The target is very short patch repair endonuclease: MSRVSQKHTEPEIIVRRFLFLNGFRYRINYKKLPGSPDIVLPKFKTVIFVHGCFWHGHKNCKLAKRPSTNTSYWYKKIDENIKRDKRKAKEINKLGWKILTIWQCQIQSKIKSEKRLSLLLKQLREYSNKVKAYEKI

The starting binder is a nanobody: QWQLVESGGGLVQAGGSLRLSCTASGFTGSIPVMGWYRQTAGNEREWVAFILDNGSAFYADSVKGRFTISRDNAKNTVYLQMNSLKPEDTAVYYCAAGVESGGYEVHWGQGTPVTVSS

A model of the two together, with the target as the first chain:
Amino acid sequence: MSRVSQKHTEPEIIVRRFLFLNGFRYRINYKKLPGSPDIVLPKFKTVIFVHGCFWHGHKNCKLAKRPSTNTSYWYKKIDENIKRDKRKAKEINKLGWKILTIWQCQIQSKIKSEKRLSLLLKQLREYSNKVKAYEKI
Amino acid sequence: QWQLVESGGGLVQAGGSLRLSCTASGFTGSIPVMGWYRQTAGNEREWVAFILDNGSAFYADSVKGRFTISRDNAKNTVYLQMNSLKPEDTAVYYCAAGVESGGYEVHWGQGTPVTVSS
Repeated sequence: MSRVSQKHTEPEIIVRRFLFLNGFRYRINYKKLPGSPDIVLPKFKTVIFVHGCFWHGHKNCKLAKRPSTNTSYWYKKIDENIKRDKRKAKEINKLGWKILTIWQCQIQSKIKSEKRLSLLLKQLREYSNKVKAYEKI
Repeated sequence: QWQLVESGGGLVQAGGSLRLSCTASGFTGSIPVMGWYRQTAGNEREWVAFILDNGSAFYADSVKGRFTISRDNAKNTVYLQMNSLKPEDTAVYYCAAGVESGGYEVHWGQGTPVTVSS
């Protein structure tokens, strides 16, 4: 197995493998939703974005620290991404879908990743209970 | 046919150690992810640890620092070294393998009981 895939998609791959092993059926490239969410769980009406901290402007995050040089260039690019993220979220929410965001820093740290993955399970199980109550109606 | 065979469970005193192993046979490709789960009566199966084919290992908070997951890709075998065992570690432990063979498939072992007496 090539090590290239490990380098390029590690945070998203970690989340997908965890979901997979826990029996969650997920989709990638889900065309029924706008905004190209990274991971889609149709049964739970939930999307998961796996965001790079720098590129998506994660607030109060060491990995999202903007460079001290070429500041107008970087501020513009990151601000454009933040605006696009907000617009995608509004569109997805209007369709009745829940959004979960997992940040790069939460997955690259071994200690943080374990806590974030445990929280992900709790979040999905909580929503699953709401869906089951809905199906009774 | 694909088969996961677990071993190493049993009865142990609190503070003791056990080593679980699980071998996948009949599998023709790589196994992207393997893991260990446990289940107590009346509860949902909970993850304990999982490990990717590149060796990256992840642990549930309840076992971190006490358990170590490892794998031998050549043998398609995953191990769980369990140290400093506590009575709350008592459960049936299941090996799991996630494979991409025509789709997303998860294969489970039969489960191996672990009892930690106080």

The site is a helical surface where the target's hydrophobic Ile14, Phe18, Phe20, Leu21, Leu117 and Leu121 lie among polar residues, notably Arg17, Asn22 and Glu114. The nanobody covers it with its three CDR loops and with framework residues such as Tyr37 and Trp47. Numbering is sequential along each chain and follows no antibody scheme. All structures and outcomes here are predictions from a model, and none has been checked by experiment. Each candidate is built on and compared with the reference, the best design so far.

The first candidate, P32Y+Y104L, is expected to be a weaker binder than the start. In the reference, Pro32 of CDR1 rests against the target's Arg17, and Tyr104 of CDR3 against its Phe20. The mutations remove a backbone constraint and an aromatic partner, but the candidate has no reliable binding pose, and neither can be blamed alone.

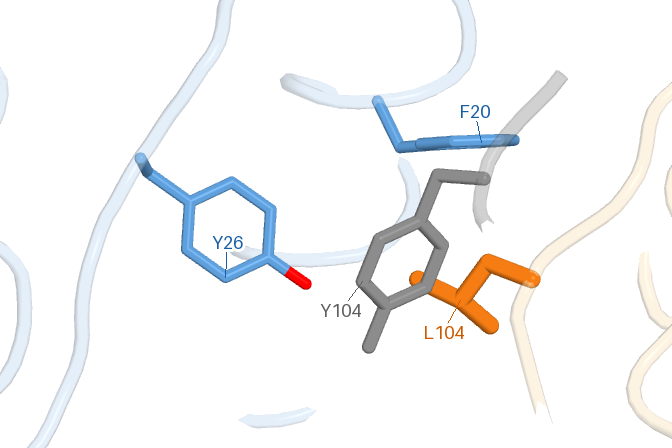
Y104L is shown beside target Phe20 and Tyr26, with the old side chain gray, the new one orange and the target's residues blue. In every panel, a dashed line is a polar contact in that particular model; the text goes by what most predictions agree on, which may be fewer bonds.

F58N is predicted to be deleterious. Phe58 in CDR2 lies against the target's Ile14, Ser113 and Glu114. The variant cannot be placed with confidence, but a small polar amide is probably a poor substitute for a ring covering isoleucine.

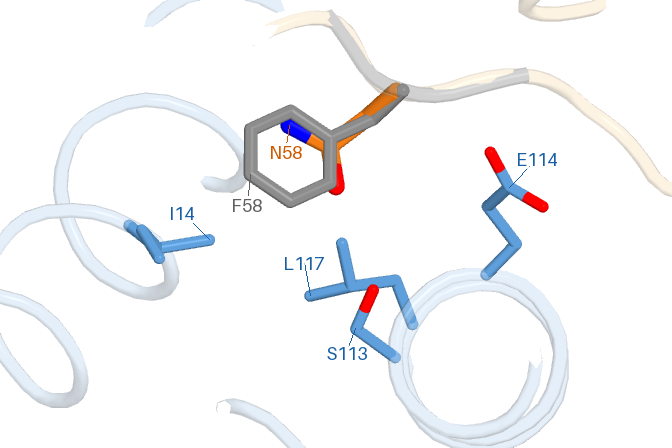
F58N is laid onto the reference pose among target Ile14, Ser113, Glu114 and Leu117.

With V33Q+Y104M, predicted binding weakens. Val33 in CDR1 nestles among the target's Arg17, Phe20 and Leu21, and binder Tyr104 also meets Phe20. Glutamine may be too long and polar for that niche, or methionine may replace the ring poorly. The modelled complex is too uncertain to decide.

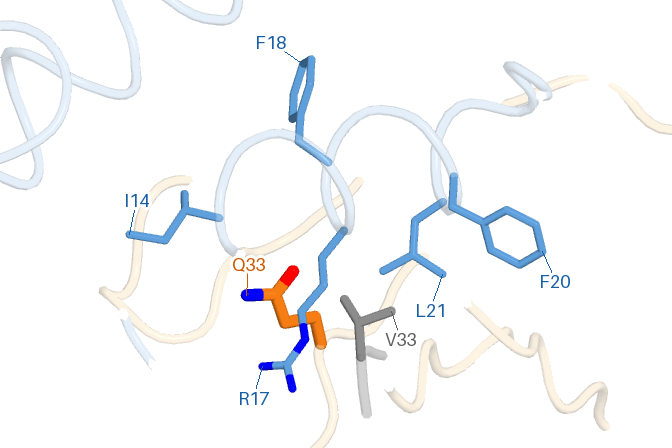
V33Q appears with target Ile14, Arg17, Phe18, Phe20 and Leu21.

The CDR2 pair N54S+F58Y is expected to give a weaker binder. Asn54 only grazes the target's Gln6, while tyrosine adds a hydroxyl to the ring that covers target Ile14. Both changes look mild, and without a trustworthy pose the contacts do not explain the loss.

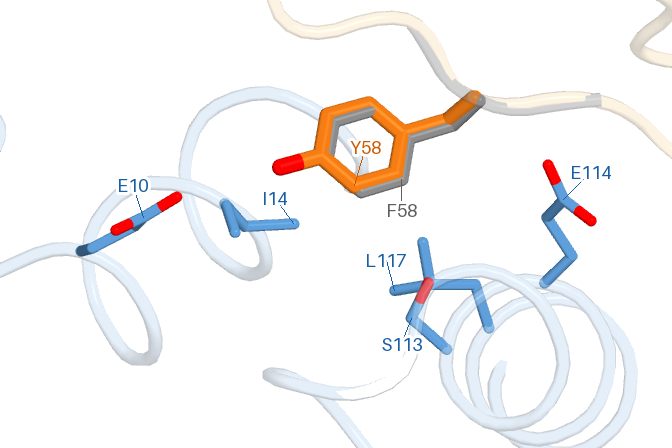
F58Y is overlaid on the reference pose near target Glu10, Ile14, Ser113, Glu114 and Leu117.

For V99T, the prediction is deleterious. Val99 in CDR3 only brushes the target's Phe20, and threonine has nearly the same shape. No dependable complex emerges. The added polarity might disturb the loop itself, though this is conjecture.

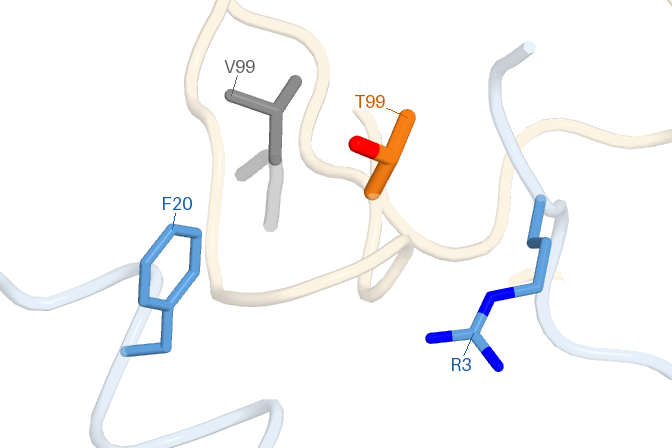
V99T is drawn with target Arg3 and Phe20.

M34W is predicted to be beneficial, and this candidate becomes the reference. Methionine and tryptophan alike have only marginal contact with the target's Leu21 from this CDR1 position. The differences arise elsewhere: binder Lys64 now leans on target Glu114, while binder Asp61 brings a like charge near it. Binder Tyr59 loses its backbone hydrogen bond to Glu114, and Phe58 leaves target Ser113. These mixed shifts do not readily explain the gain, so tryptophan may act through the nanobody's internal packing.

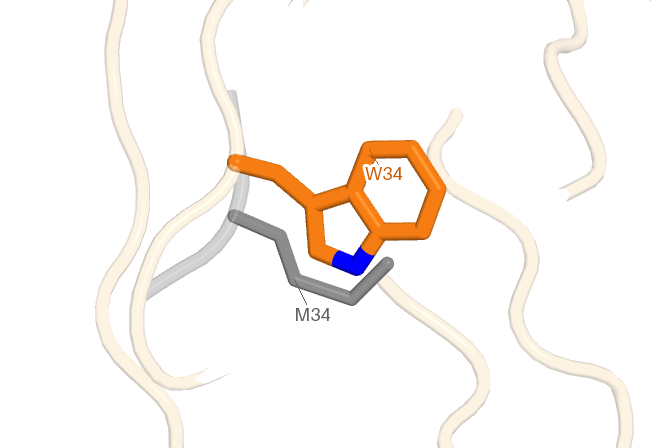
M34W is shown with no target residue close enough to draw.

On this Trp34 background, F58Y alone is predicted to be neutral and is not kept. Phenylalanine contacts the target's Ile14 and Leu117, whereas tyrosine keeps Ile14 and trades Leu117 for Ser113 and Glu114. Either ring seems acceptable here. Because the background has changed, this does not prove that N54S caused the earlier pair's loss.

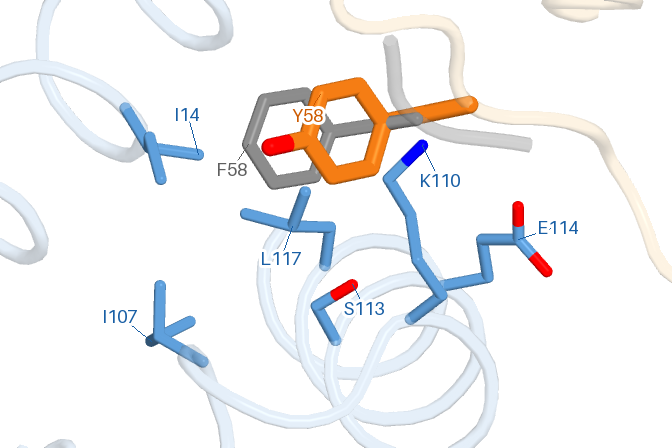
F58Y sits among target Ile14, Ile107, Lys110, Ser113, Glu114 and Leu117.

G35Y+Y104F is expected to be a much weaker binder. Gly35 in CDR1 lies just within reach of the target's Leu21, and binder Tyr104 now rests on target Phe20 and Tyr26. A bulky ring in place of glycine could crowd the interface, and the hydroxyl lost at 104 could also matter. The candidate has no credible pose, and the effects cannot be separated.

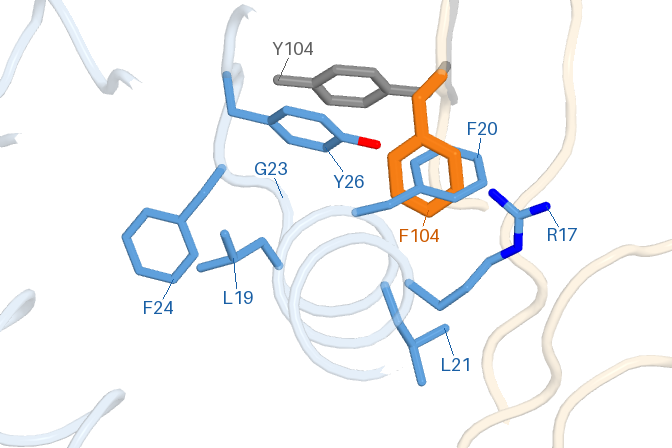
Y104F is superimposed on the reference pose with target Arg17, Leu19, Phe20, Leu21, Gly23, Phe24 and Tyr26.

F50M is expected to be a stronger binder, and the mutation joins M34W in the reference. Phe50 in CDR2 touches the target's Phe18, Leu21 and Leu117. Methionine keeps Phe18 and Leu21 but gives up Leu117, while binder Asp61 gains a backbone hydrogen bond to target Ser118. A flexible hydrophobic chain may let the surfaces settle together better than a rigid ring does.

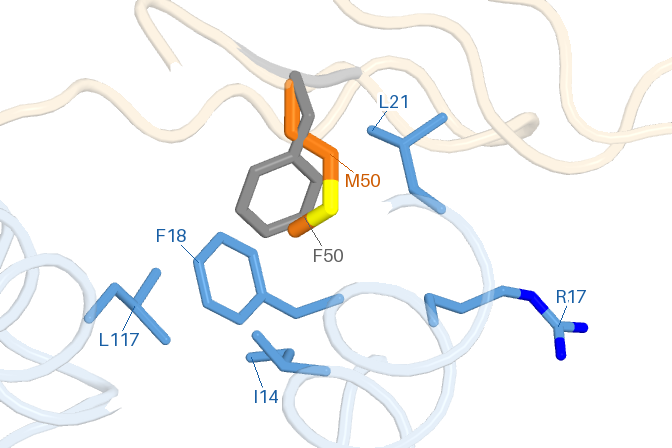
F50M faces target Ile14, Arg17, Phe18, Leu21 and Leu117.

F58A is predicted to be strongly deleterious. The reference's ring spans the target's Ile14 and Leu117, which a methyl group is unlikely to manage, and the variant's placement is uncertain. Together with the asparagine and tyrosine results, this suggests that position 58 needs a large, probably aromatic side chain.

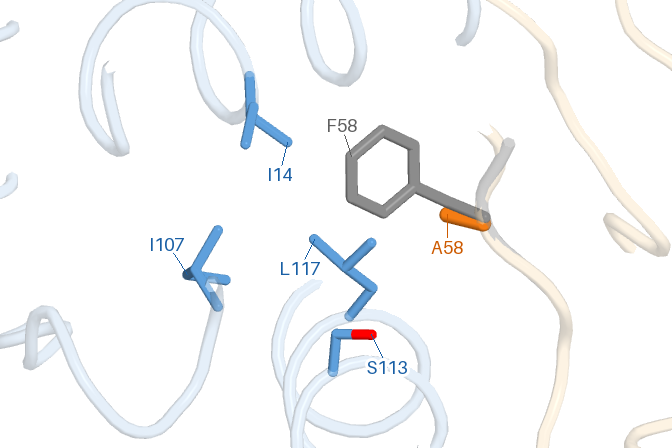
F58A is laid onto the reference pose beside target Ile14, Ile107, Ser113 and Leu117.

Predicted binding falls sharply with P32L+V33A. Binder Pro32 now only skims the target's Arg17, but Val33 still fits against Arg17, Phe20 and Leu21. Alanine could leave a gap, and losing proline could loosen CDR1. No reliable structure is available to support either reading.

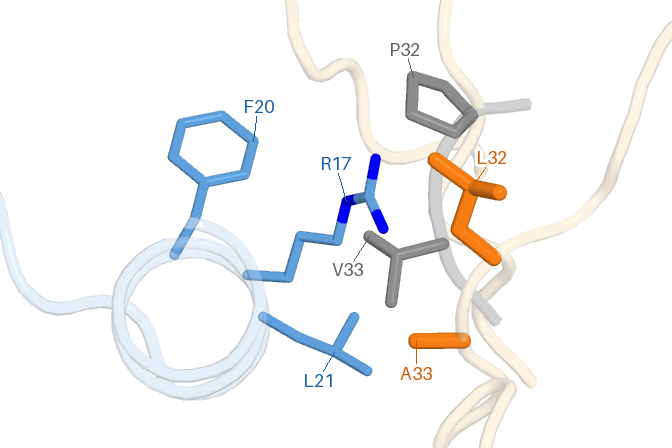
P32L+V33A is shown with target Arg17, Phe20 and Leu21.

In CDR3, G98R+V106M is expected to make a far weaker binder. Gly98 sits at the fringe of the target's Phe20 and Leu21, and binder Val106 presses directly on both. The new contacts cannot be assigned, but longer side chains, one of them charged, plausibly overfill this hydrophobic spot.

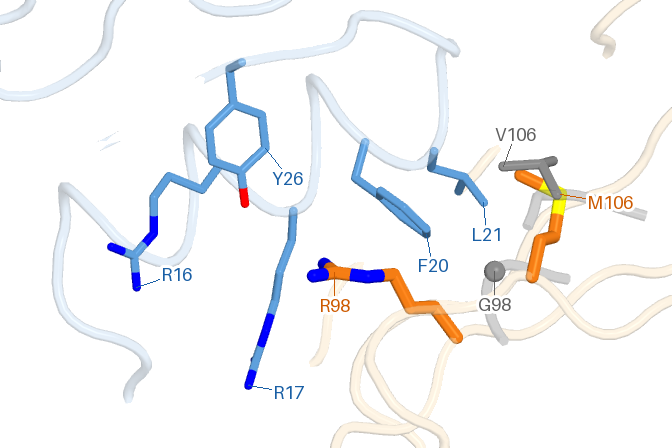
G98R+V106M appears beside target Arg16, Arg17, Phe20, Leu21 and Tyr26.

For N54L, the predicted effect is strongly deleterious. Asn54 has no persistent contact with the target, and the variant finds no convincing pose, so contacts offer no explanation. A hydrophobic residue may be unsuited to the shape or exposure of this part of CDR2.

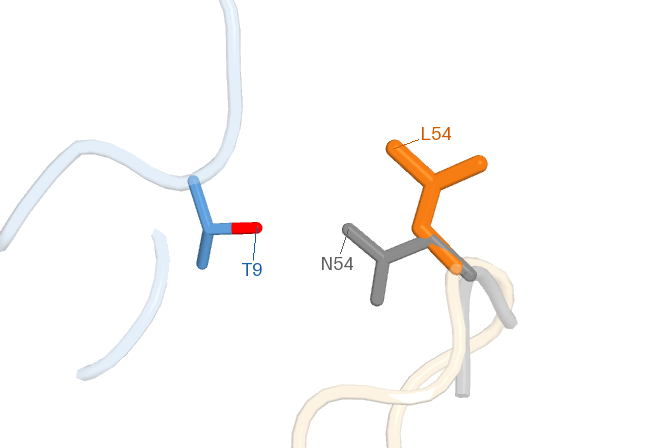
N54L is overlaid on the reference pose near target Thr9.

V106I is expected to bind much more weakly. Isoleucine adds just a methylene group to the valine lying on the target's Phe20 and Leu21, yet the complex is no longer modelled with confidence. This suggests a tight fit, where even a conservative substitution can be costly.

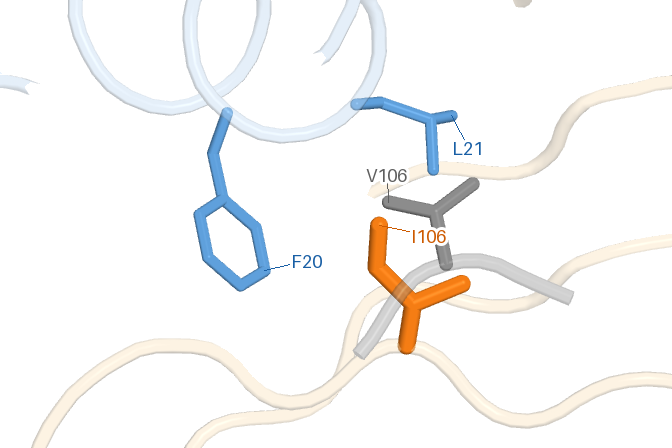
V106I is drawn against target Phe20 and Leu21.

N54S+Y59R is predicted to be beneficial, and both CDR2 mutations are kept. Position 54 still has no lasting target contact. Where Tyr59 hardly reaches the target's Glu114, Arg59 lies against it and forms a salt bridge. Binder Phe58 also gains contact with target Ile107, and binder Tyr104 hydrogen-bonds to target Arg17. Charge pairing is the likeliest explanation, although Y59R is not tested alone.

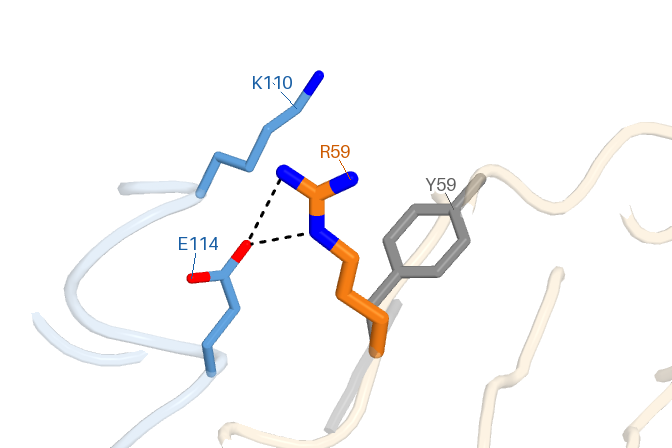
Y59R is shown with target Lys110 and Glu114.

The best design overall carries M34W+F50M+N54S+Y59R. Its interface is confidently modelled, and it is expected to be a much stronger binder than the start.

Its sequence is: QWQLVESGGGLVQAGGSLRLSCTASGFTGSIPVWGWYRQTAGNEREWVAMILDSGSAFRADSVKGRFTISRDNAKNTVYLQMNSLKPEDTAVYYCAAGVESGGYEVHWGQGTPVTVSS

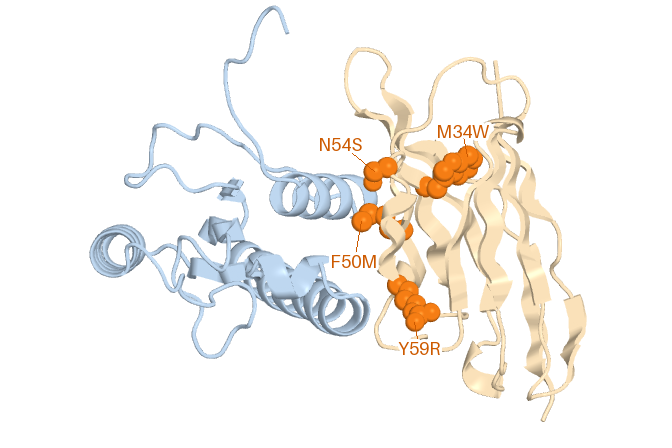
The final complex has the target in pale blue and the binder in pale orange, with side chains that differ from the start as orange spheres.

Against this target, the predictions favor closely fitted hydrophobic side chains. The binder's compact Val33 and Val106 share the surface formed by target Arg17, Phe20 and Leu21. Its Trp47 and flexible Met50 cover target Phe18 and the nearby leucines, while an aromatic ring at 58 covers target Ile14. Tryptophan is favored at 34, apparently indirectly.

Around this core, they favor matched polar groups: binder Tyr37 hydrogen-bonding to target Asn22 and the Leu21 backbone, binder Tyr104 pairing with target Arg17 while resting on Phe20, and probably a positive charge at 59 facing target Glu114. They argue against shrinking 58, enlarging 106, or placing leucine at 54 or threonine at 99. On the less direct evidence of paired mutations, they also discourage replacing Pro32, Val33 or Tyr104, or adding bulk at Gly35 and Gly98.